The target, a PaRep2b domain-containing protein from Thermoproteaceae, poses a problem of mixed chemistry. Its site is a run of strands where tyrosines, methionines and valines lie among many arginines, so a binder has to cover nonpolar surface while accommodating the positive charges beside it.

Target sequence: MGSLRLIDVRGVEVDVGDRRHVVDVLGGGAQSEEGRSGRTLLRITIAAEVDGVRRDYIMTFGRYGRNNAAVGYAVARADAPGGREADAERLSALIKALTGREPRIRRMKDGTIMIECGREHLEGFMRYAELAEAIARWLEETGRRGGRRAGADR

Starting minibinder, 66 residues: EEEEEEEEEEYEVELENGEEVEAYVTYNYDDDDDPFSRFFMAAAKDQDELPDIMDEVYEKLEKILQ

Here is the predicted structure of the unmutated complex.
Amino acid sequence: MGSLRLIDVRGVEVDVGDRRHVVDVLGGGAQSEEGRSGRTLLRITIAAEVDGVRRDYIMTFGRYGRNNAAVGYAVARADAPGGREADAERLSALIKALTGREPRIRRMKDGTIMIECGREHLEGFMRYAELAEAIARWLEETGRRGGRRAGADR
Amino acid sequence: EEEEEEEEEEYEVELENGEEVEAYVTYNYDDDDDPFSRFFMAAAKDQDELPDIMDEVYEKLEKILQ
Repeated sequence: MGSLRLIDVRGVEVDVGDRRHVVDVLGGGAQSEEGRSGRTLLRITIAAEVDGVRRDYIMTFGRYGRNNAAVGYAVARADAPGGREADAERLSALIKALTGREPRIRRMKDGTIMIECGREHLEGFMRYAELAEAIARWLEETGRRGGRRAGADR
Repeated sequence: EEEEEEEEEEYEVELENGEEVEAYVTYNYDDDDDPFSRFFMAAAKDQDELPDIMDEVYEKLEKILQ
């Protein structure tokens, strides 16, 4: 588990829609953290340069619902070069370069752009040595809590 | 290639601070015991507050949908 290295992801070209992007990863890490409600969250941070724009990207995962689904989320920054749309596209390229799959993009009524990932993206991230152990631990820890607790409380 | 039947519903959720945020829930009909069987997402303007908004939205929607 974790046979790849983030710092080896350099000059990787990916297509998002009809545009090609170049991804260079500078580093990253993952760690569990406790949300305000006590939910154990996973915070993945990737420092990357996409199309010459350097940024620290954050993707947070949580477990939700009775199926205990892993849901990843991020929000595009309005203050990034090119605005929310460009920032969302660069993050999509980064995620595709690292996981092989595009995230889902959600454009909200107020102009906010959300980036959504699932378990398949998390498994892609887990292939990288800098991320693998934290992700595996988070999956195990949060997986043992699944469904039964919700049913027992009823 | 297999495709699962999915349905999305949109909601406006009022936060404790009085703000309303847009949220959506994606359902998997094969798993009808859980309205959040796949994905959901709530709008947020700031990455740092996003996990807290997600938690609040989830709790409120779970009460409504149960």

All the structures and binding outcomes here come from a model, and none has been measured.

At the start, the binder's strands lie against target R106, M108 and K109, with binder M41 reaching target Y73, M114 and E116. The binder's helix runs from target V75 across Y73 toward R36, R39 and Y64. Each variant is made from the best design so far, called the baseline, and compared with it. Mutations always refer to the binder.

## Variant 1: E22R+D33L

E22R+D33L is predicted to be very damaging. In the baseline, binder E22 rests against target M108 and K109 and hydrogen-bonds to the K109 backbone, while binder D33 has no stable contact. The model cannot place the variant reliably. An arginine beside target K109 could be repelled, but the two mutations cannot be separated.

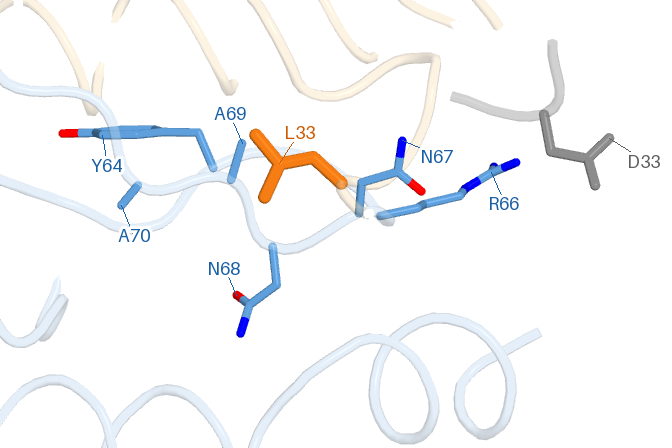
D33L laid onto the earlier pose near target Y64, R66 and N67, with the old side chain gray, the new one orange and target residues blue. The close-ups each come from a single predicted structure, whose polar contacts are dashed; a bond that most other predictions lack is treated as absent in the text.

## Variant 2: E8W

E8W is inferior by the score. Binder E8 forms salt bridges with target R104 and R106, whereas tryptophan only leans on R106. Binder E6 picks up a bridge to that arginine and binder Y24 loses touch with it. The ring probably does not repay the lost charge pairing.

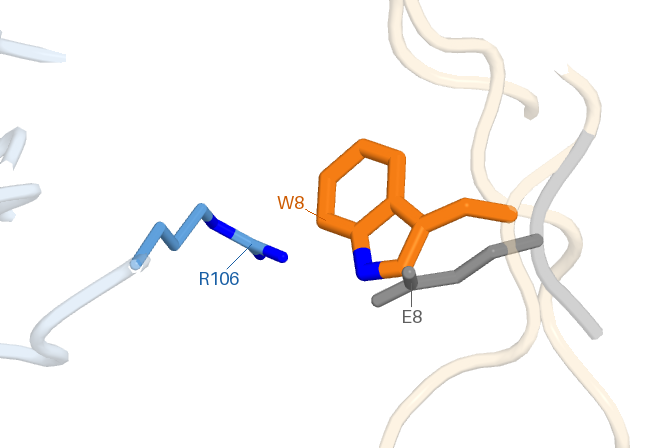
E8W beside target R106, with the old binder laid onto the new pose.

## Variant 3: Y24D+Y58D

With Y24D+Y58D, the modelled interface deteriorates sharply. In the baseline, binder Y24 lies on target R106 and M108 and hydrogen-bonds to E116, and binder Y58 meets target Y64 and G65. No dependable pose emerges for the variant. Short, charged aspartates presumably cover these surfaces poorly, though either mutation could be responsible.

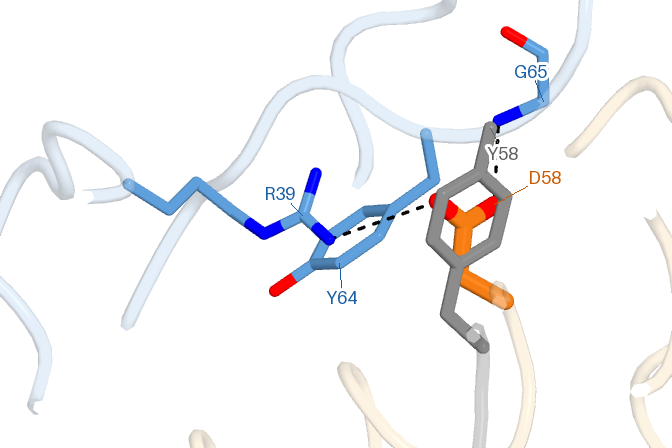
Y58D with target R39, Y64 and G65.

## Variant 4: Q47I+D48E

Q47I+D48E is less likely to bind, by the model. Binder Q47 touches target I58 and A74 and hydrogen-bonds to the V75 backbone, while binder D48 only grazes target R43. Neither replacement holds a contact, and the pose shifts. Isoleucine's side chain cannot hydrogen-bond, which may account for part of the loss.

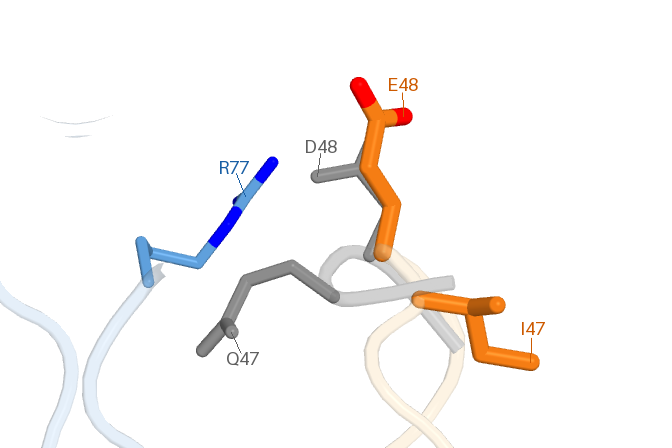
Q47I+D48E near target R77, with the old binder laid onto the new pose.

## Variant 5: A44M+D52F

By the score, A44M+D52F is far inferior. Binder A44 sits just within reach of target V75, T112 and M114, and binder D52 forms a salt bridge with target R36. The variant's placement is uncertain. Methionine may crowd a small space, and phenylalanine cannot supply the charge that pairs with the arginine.

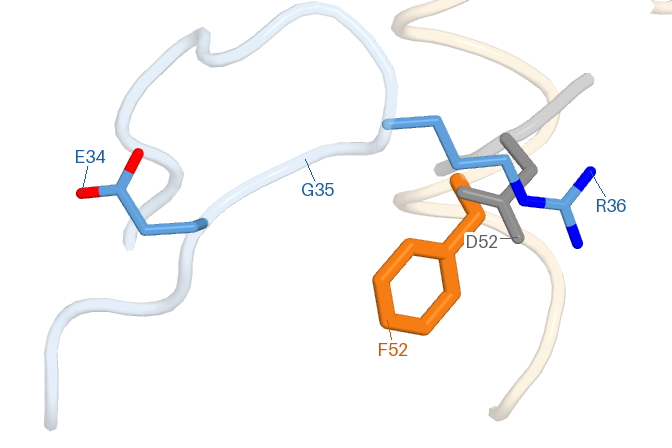
D52F with target E34, G35 and R36.

## Variant 6: E56Q

E56Q is predicted to be tolerated, with no real gain. Neither side chain engages the target steadily. Elsewhere, binder D34 gains a salt bridge to target R66 and binder D55 loses its packing against target S37. The mutation is not kept.

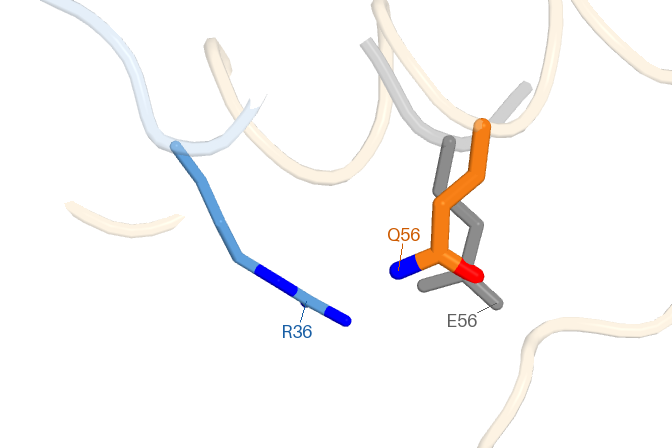
E56Q near target R36.

## Variant 7: E22Q+Y58A

E22Q+Y58A is about level by the score, so the baseline stays. Glutamine preserves the contacts with target M108 and K109, including the backbone hydrogen bond, suggesting that binder position 22 can do without a charge. Alanine gives up target Y64 and G65. Either those contacts matter little, or a new salt bridge from binder E12 to target K109 compensates.

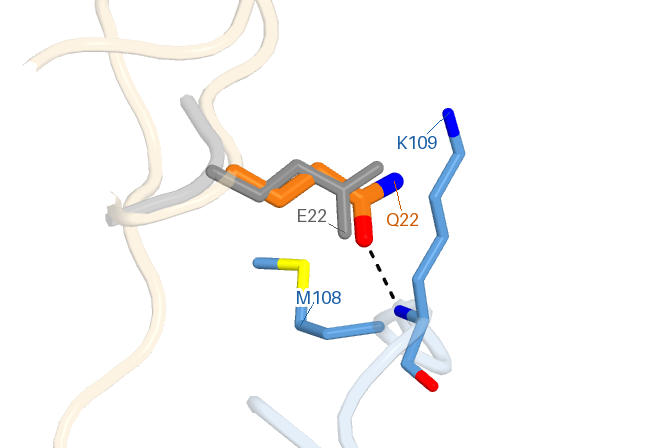
E22Q against target M108 and K109.

## Variant 8: T26Y+Q47F

The modelled interface deteriorates with T26Y+Q47F. In the baseline, binder T26 only brushes target R104 and R106, and binder Q47 bonds to the target backbone at V75. There is no trustworthy new pose to inspect. A second nonpolar replacement at position 47 points toward the value of that bond, although the added bulk at 26 could also be responsible.

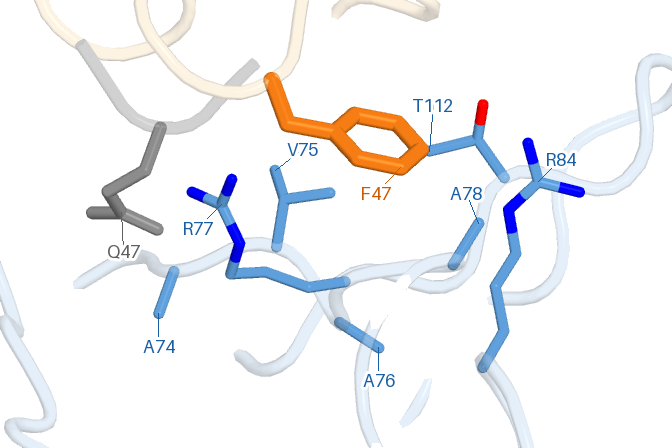
Q47F among target A74, V75, R84 and T112.

## Variant 9: E3Y+Y24L

E3Y+Y24L is predicted to be advantageous and becomes the baseline. Binder position 3 has no lasting contact before or after. Binder L24 keeps the packing on target R106 and M108 but drops the hydrogen bond to E116. A compact nonpolar group may suit the methionine and the arginine's hydrocarbon stem, though neither mutation is tested alone.

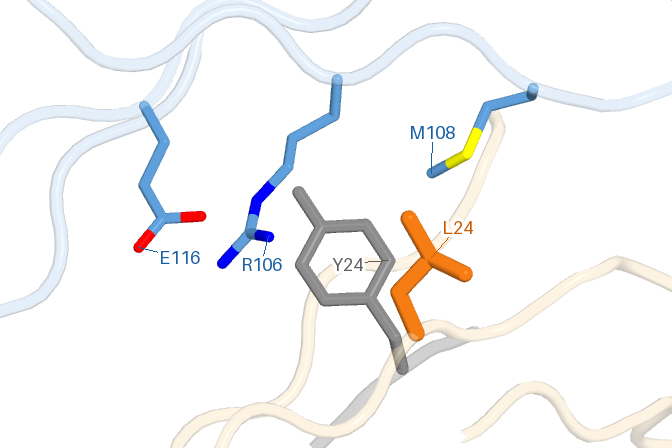
Y24L with target R106, M108 and E116.

## Variant 10: E22M+K45Y

By the model, E22M+K45Y is much less likely to bind. Methionine cannot reproduce the hydrogen bond from binder E22 to the target K109 backbone, which glutamine retains. Tyrosine adds a ring where binder K45 skims target V75, D110 and T112. Without a credible pose, both explanations remain guesses.

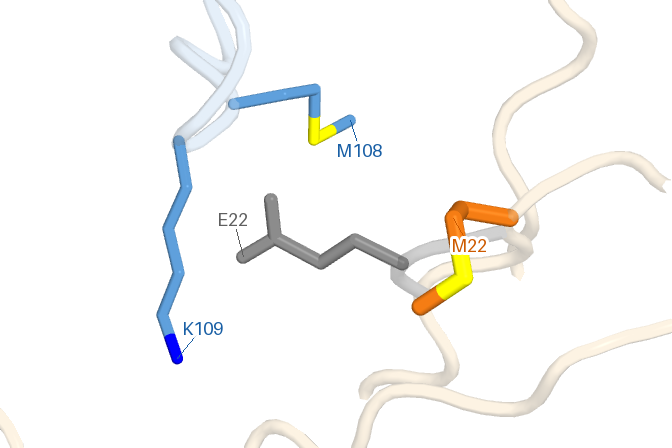
E22M beside target M108 and K109.

## Variant 11: Y29E+M41V

Y29E+M41V leaves the score essentially unchanged and is not carried forward. Binder position 29 makes no steady contact either way. Binder M41 touches target Y73, M114 and E116, while valine touches R106 and M114. On this baseline, that exchange appears affordable.

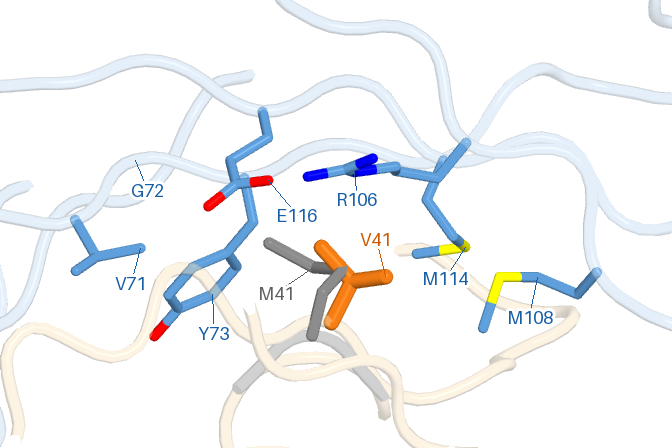
M41V among target Y73, R106, M114 and E116.

## Variant 12: F39V+E56Q

F39V+E56Q is superior by the score, and both mutations are kept. Binder F39 touches target A69 and V71, whereas valine touches only V71, and binder L50 loses its contact with target V75. Position 56 remains off the interface. The neutral result for E56Q on the earlier baseline points tentatively to F39V, but the contacts do not explain the gain.

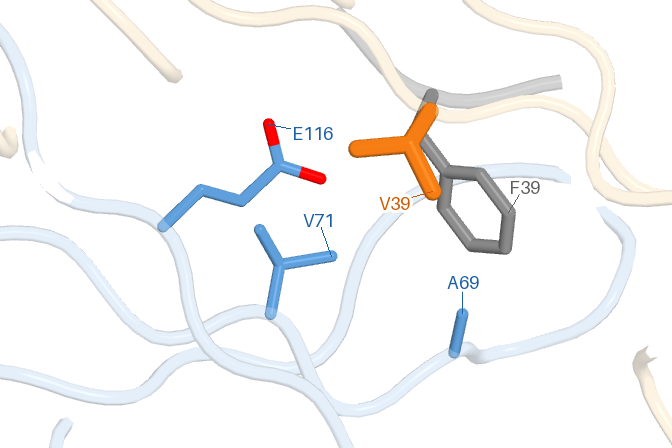
F39V with target A69, V71 and E116.

## Variant 13: E10Y

With E10Y the modelled interface improves, giving a new baseline. Binder E10 forms a salt bridge with target K109. Tyrosine instead hydrogen-bonds to the target R107 backbone and lies against M108. Packing combined with a bond to the relatively fixed backbone is plausibly worth more than pairing with a flexible lysine.

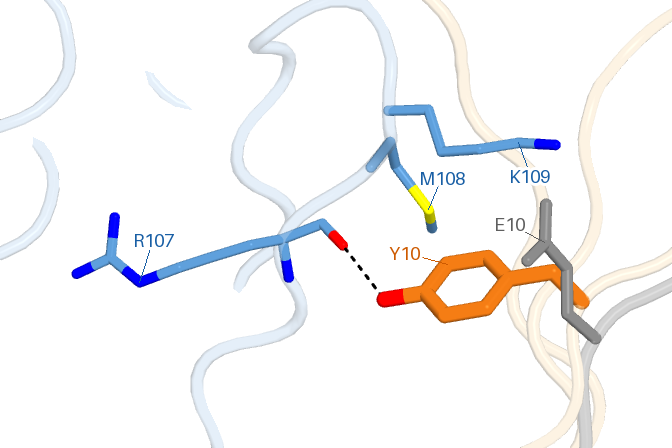
E10Y alongside target R107, M108 and K109.

## Variant 14: M41V

M41V alone is predicted to be severely damaging. In this baseline, binder M41 spans target Y73, R106, M108, M114 and E116, and valine fails to reach M108 and E116. Binder Y10 loses its hold on target R107 and M108, and binder P51 leaves target Y73, although binder F40 and Y58 gain hydrogen bonds to that residue.

The contrast with variant 11 suggests that context matters. Methionine may now support the arrangement around target M108 on which binder Y10 depends.

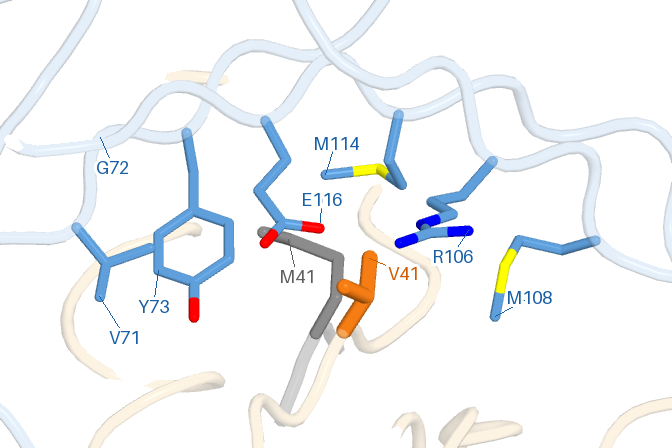
M41V with target Y73, R106, M108, M114 and E116.

## Variant 15: F40Y+M41V

F40Y+M41V is far inferior by the score. Binder F40 has no stable contact, but in a shifted pose Y40 takes over target R106, M108, M114 and E116, hydrogen-bonding to the last. Binder V41 retains only target M114, binder Y10 disengages, and binder E22 slips off target M108. New salt bridges elsewhere apparently do not offset the rearrangement.

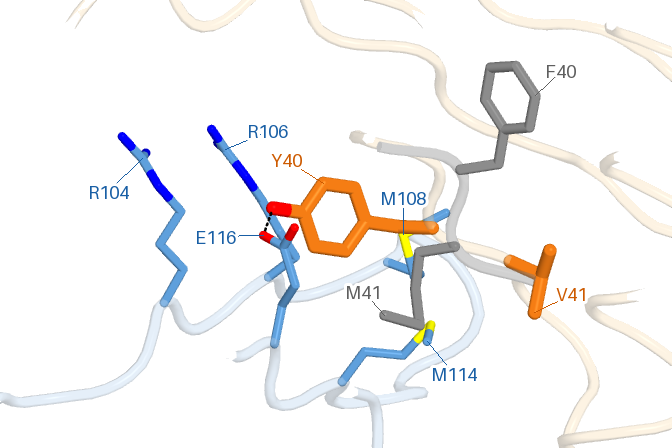
F40Y+M41V near target R106, M108, M114 and E116, with the old binder laid onto the new pose.

## Variant 16: E14T

E14T is about as likely to bind as the baseline, by the model, and is not adopted. Neither residue has a steady target contact. A salt bridge appears between binder D52 and target R36 without evident benefit.

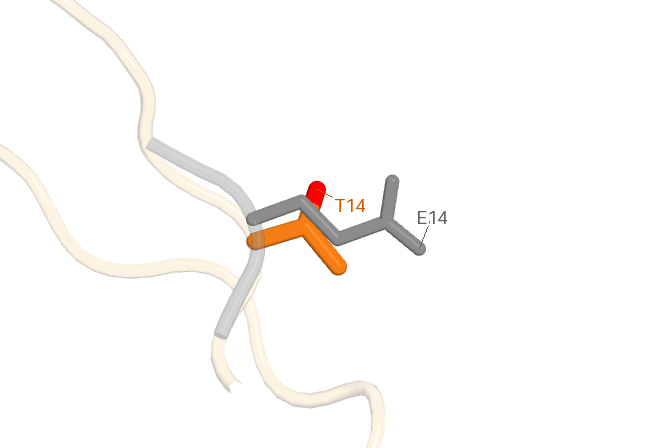
E14T, with no target residue close enough to be drawn.

## Variant 17: E12I

E12I is predicted to be tolerated but brings no advantage, so the baseline holds. Neither glutamate nor isoleucine settles against the target, which probably leaves the added nonpolar surface unused.

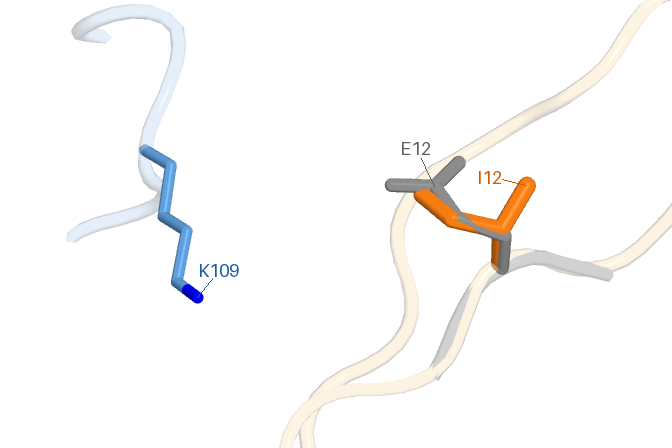
E12I near target K109.

## Variant 18: D55W

D55W makes the modelled interface deteriorate greatly. Binder D55 hydrogen-bonds to target S37 and forms a salt bridge with target R39, while tryptophan merely rests against them. Some contacts form elsewhere, but binder Y10 loses target R107 and M108, and binder E22 also loses M108. The aspartate may help position the whole binder.

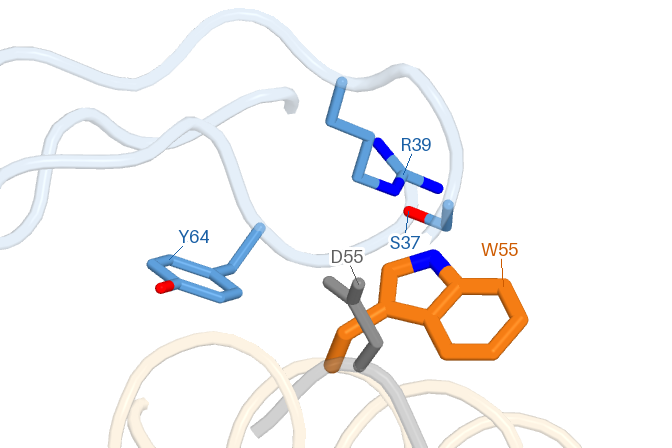
D55W with target S37, R39 and Y64.

## Variant 19: L24F+V39W

The model makes L24F+V39W far less likely to bind. Locally little is lost: binder F24 still meets target R106 and M108, and binder W39 keeps target V71 and adds E116. However, binder Y10 again disengages, and binder T26 leaves target R106. One or both larger rings may keep neighboring residues from seating.

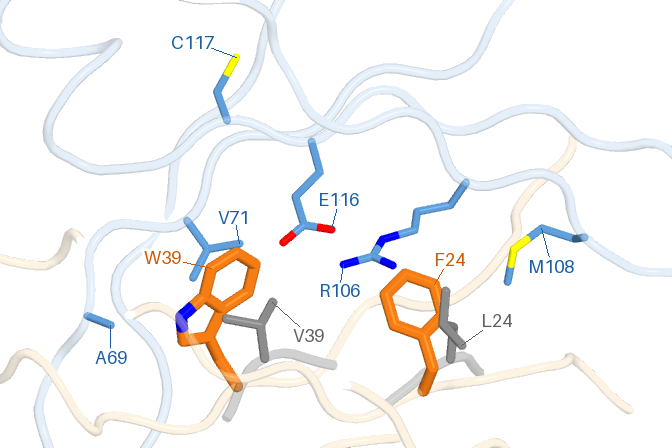
L24F+V39W among target V71, R106, M108 and E116.

## The resulting design

The best design is variant 13, which carries E3Y+E10Y+Y24L+F39V+E56Q. It is far superior to the start by the score, and its interface is predicted with confidence.

Final sequence: EEYEEEEEEYYEVELENGEEVEALVTYNYDDDDDPFSRVFMAAAKDQDELPDIMDQVYEKLEKILQ

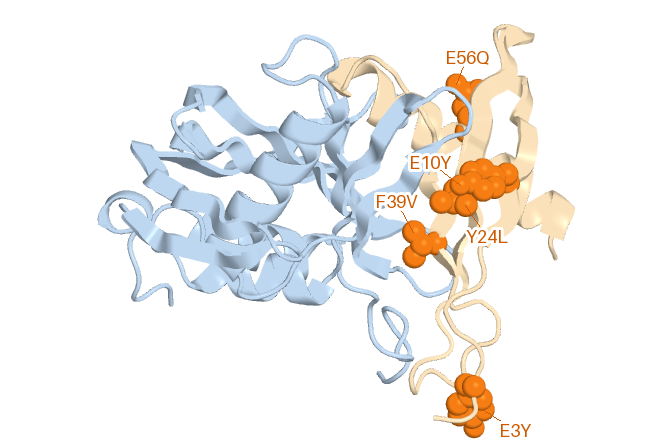
The whole final complex, with the target pale blue, the binder pale orange and side chains that differ from the start as orange spheres.

On the binder's strands, the predictions favor a close fit around target R106 and M108: tyrosine at 10 for packing and a backbone bond, methionine at 41 once that tyrosine is present, and an acid at 8. With less certainty, since the evidence comes from paired mutations, they favor compact nonpolar residues at 24 and 39 and glutamate or glutamine at 22.

On the helix, they favor aspartate at 55 facing target S37 and R39, probably with glutamine at 47 for the target backbone and aspartate at 52 beside target R36. Binder L50, P51 and M54 cover target Y73 but are untested, while the ring at binder position 58 appears dispensable in variant 7.

The predictions argue against trading charge pairs or backbone hydrogen bonds for nonpolar bulk, and against enlarging 24 and 39 together. They also disfavor changes that unseat binder Y10, whose contacts vanish in every large predicted loss after its introduction.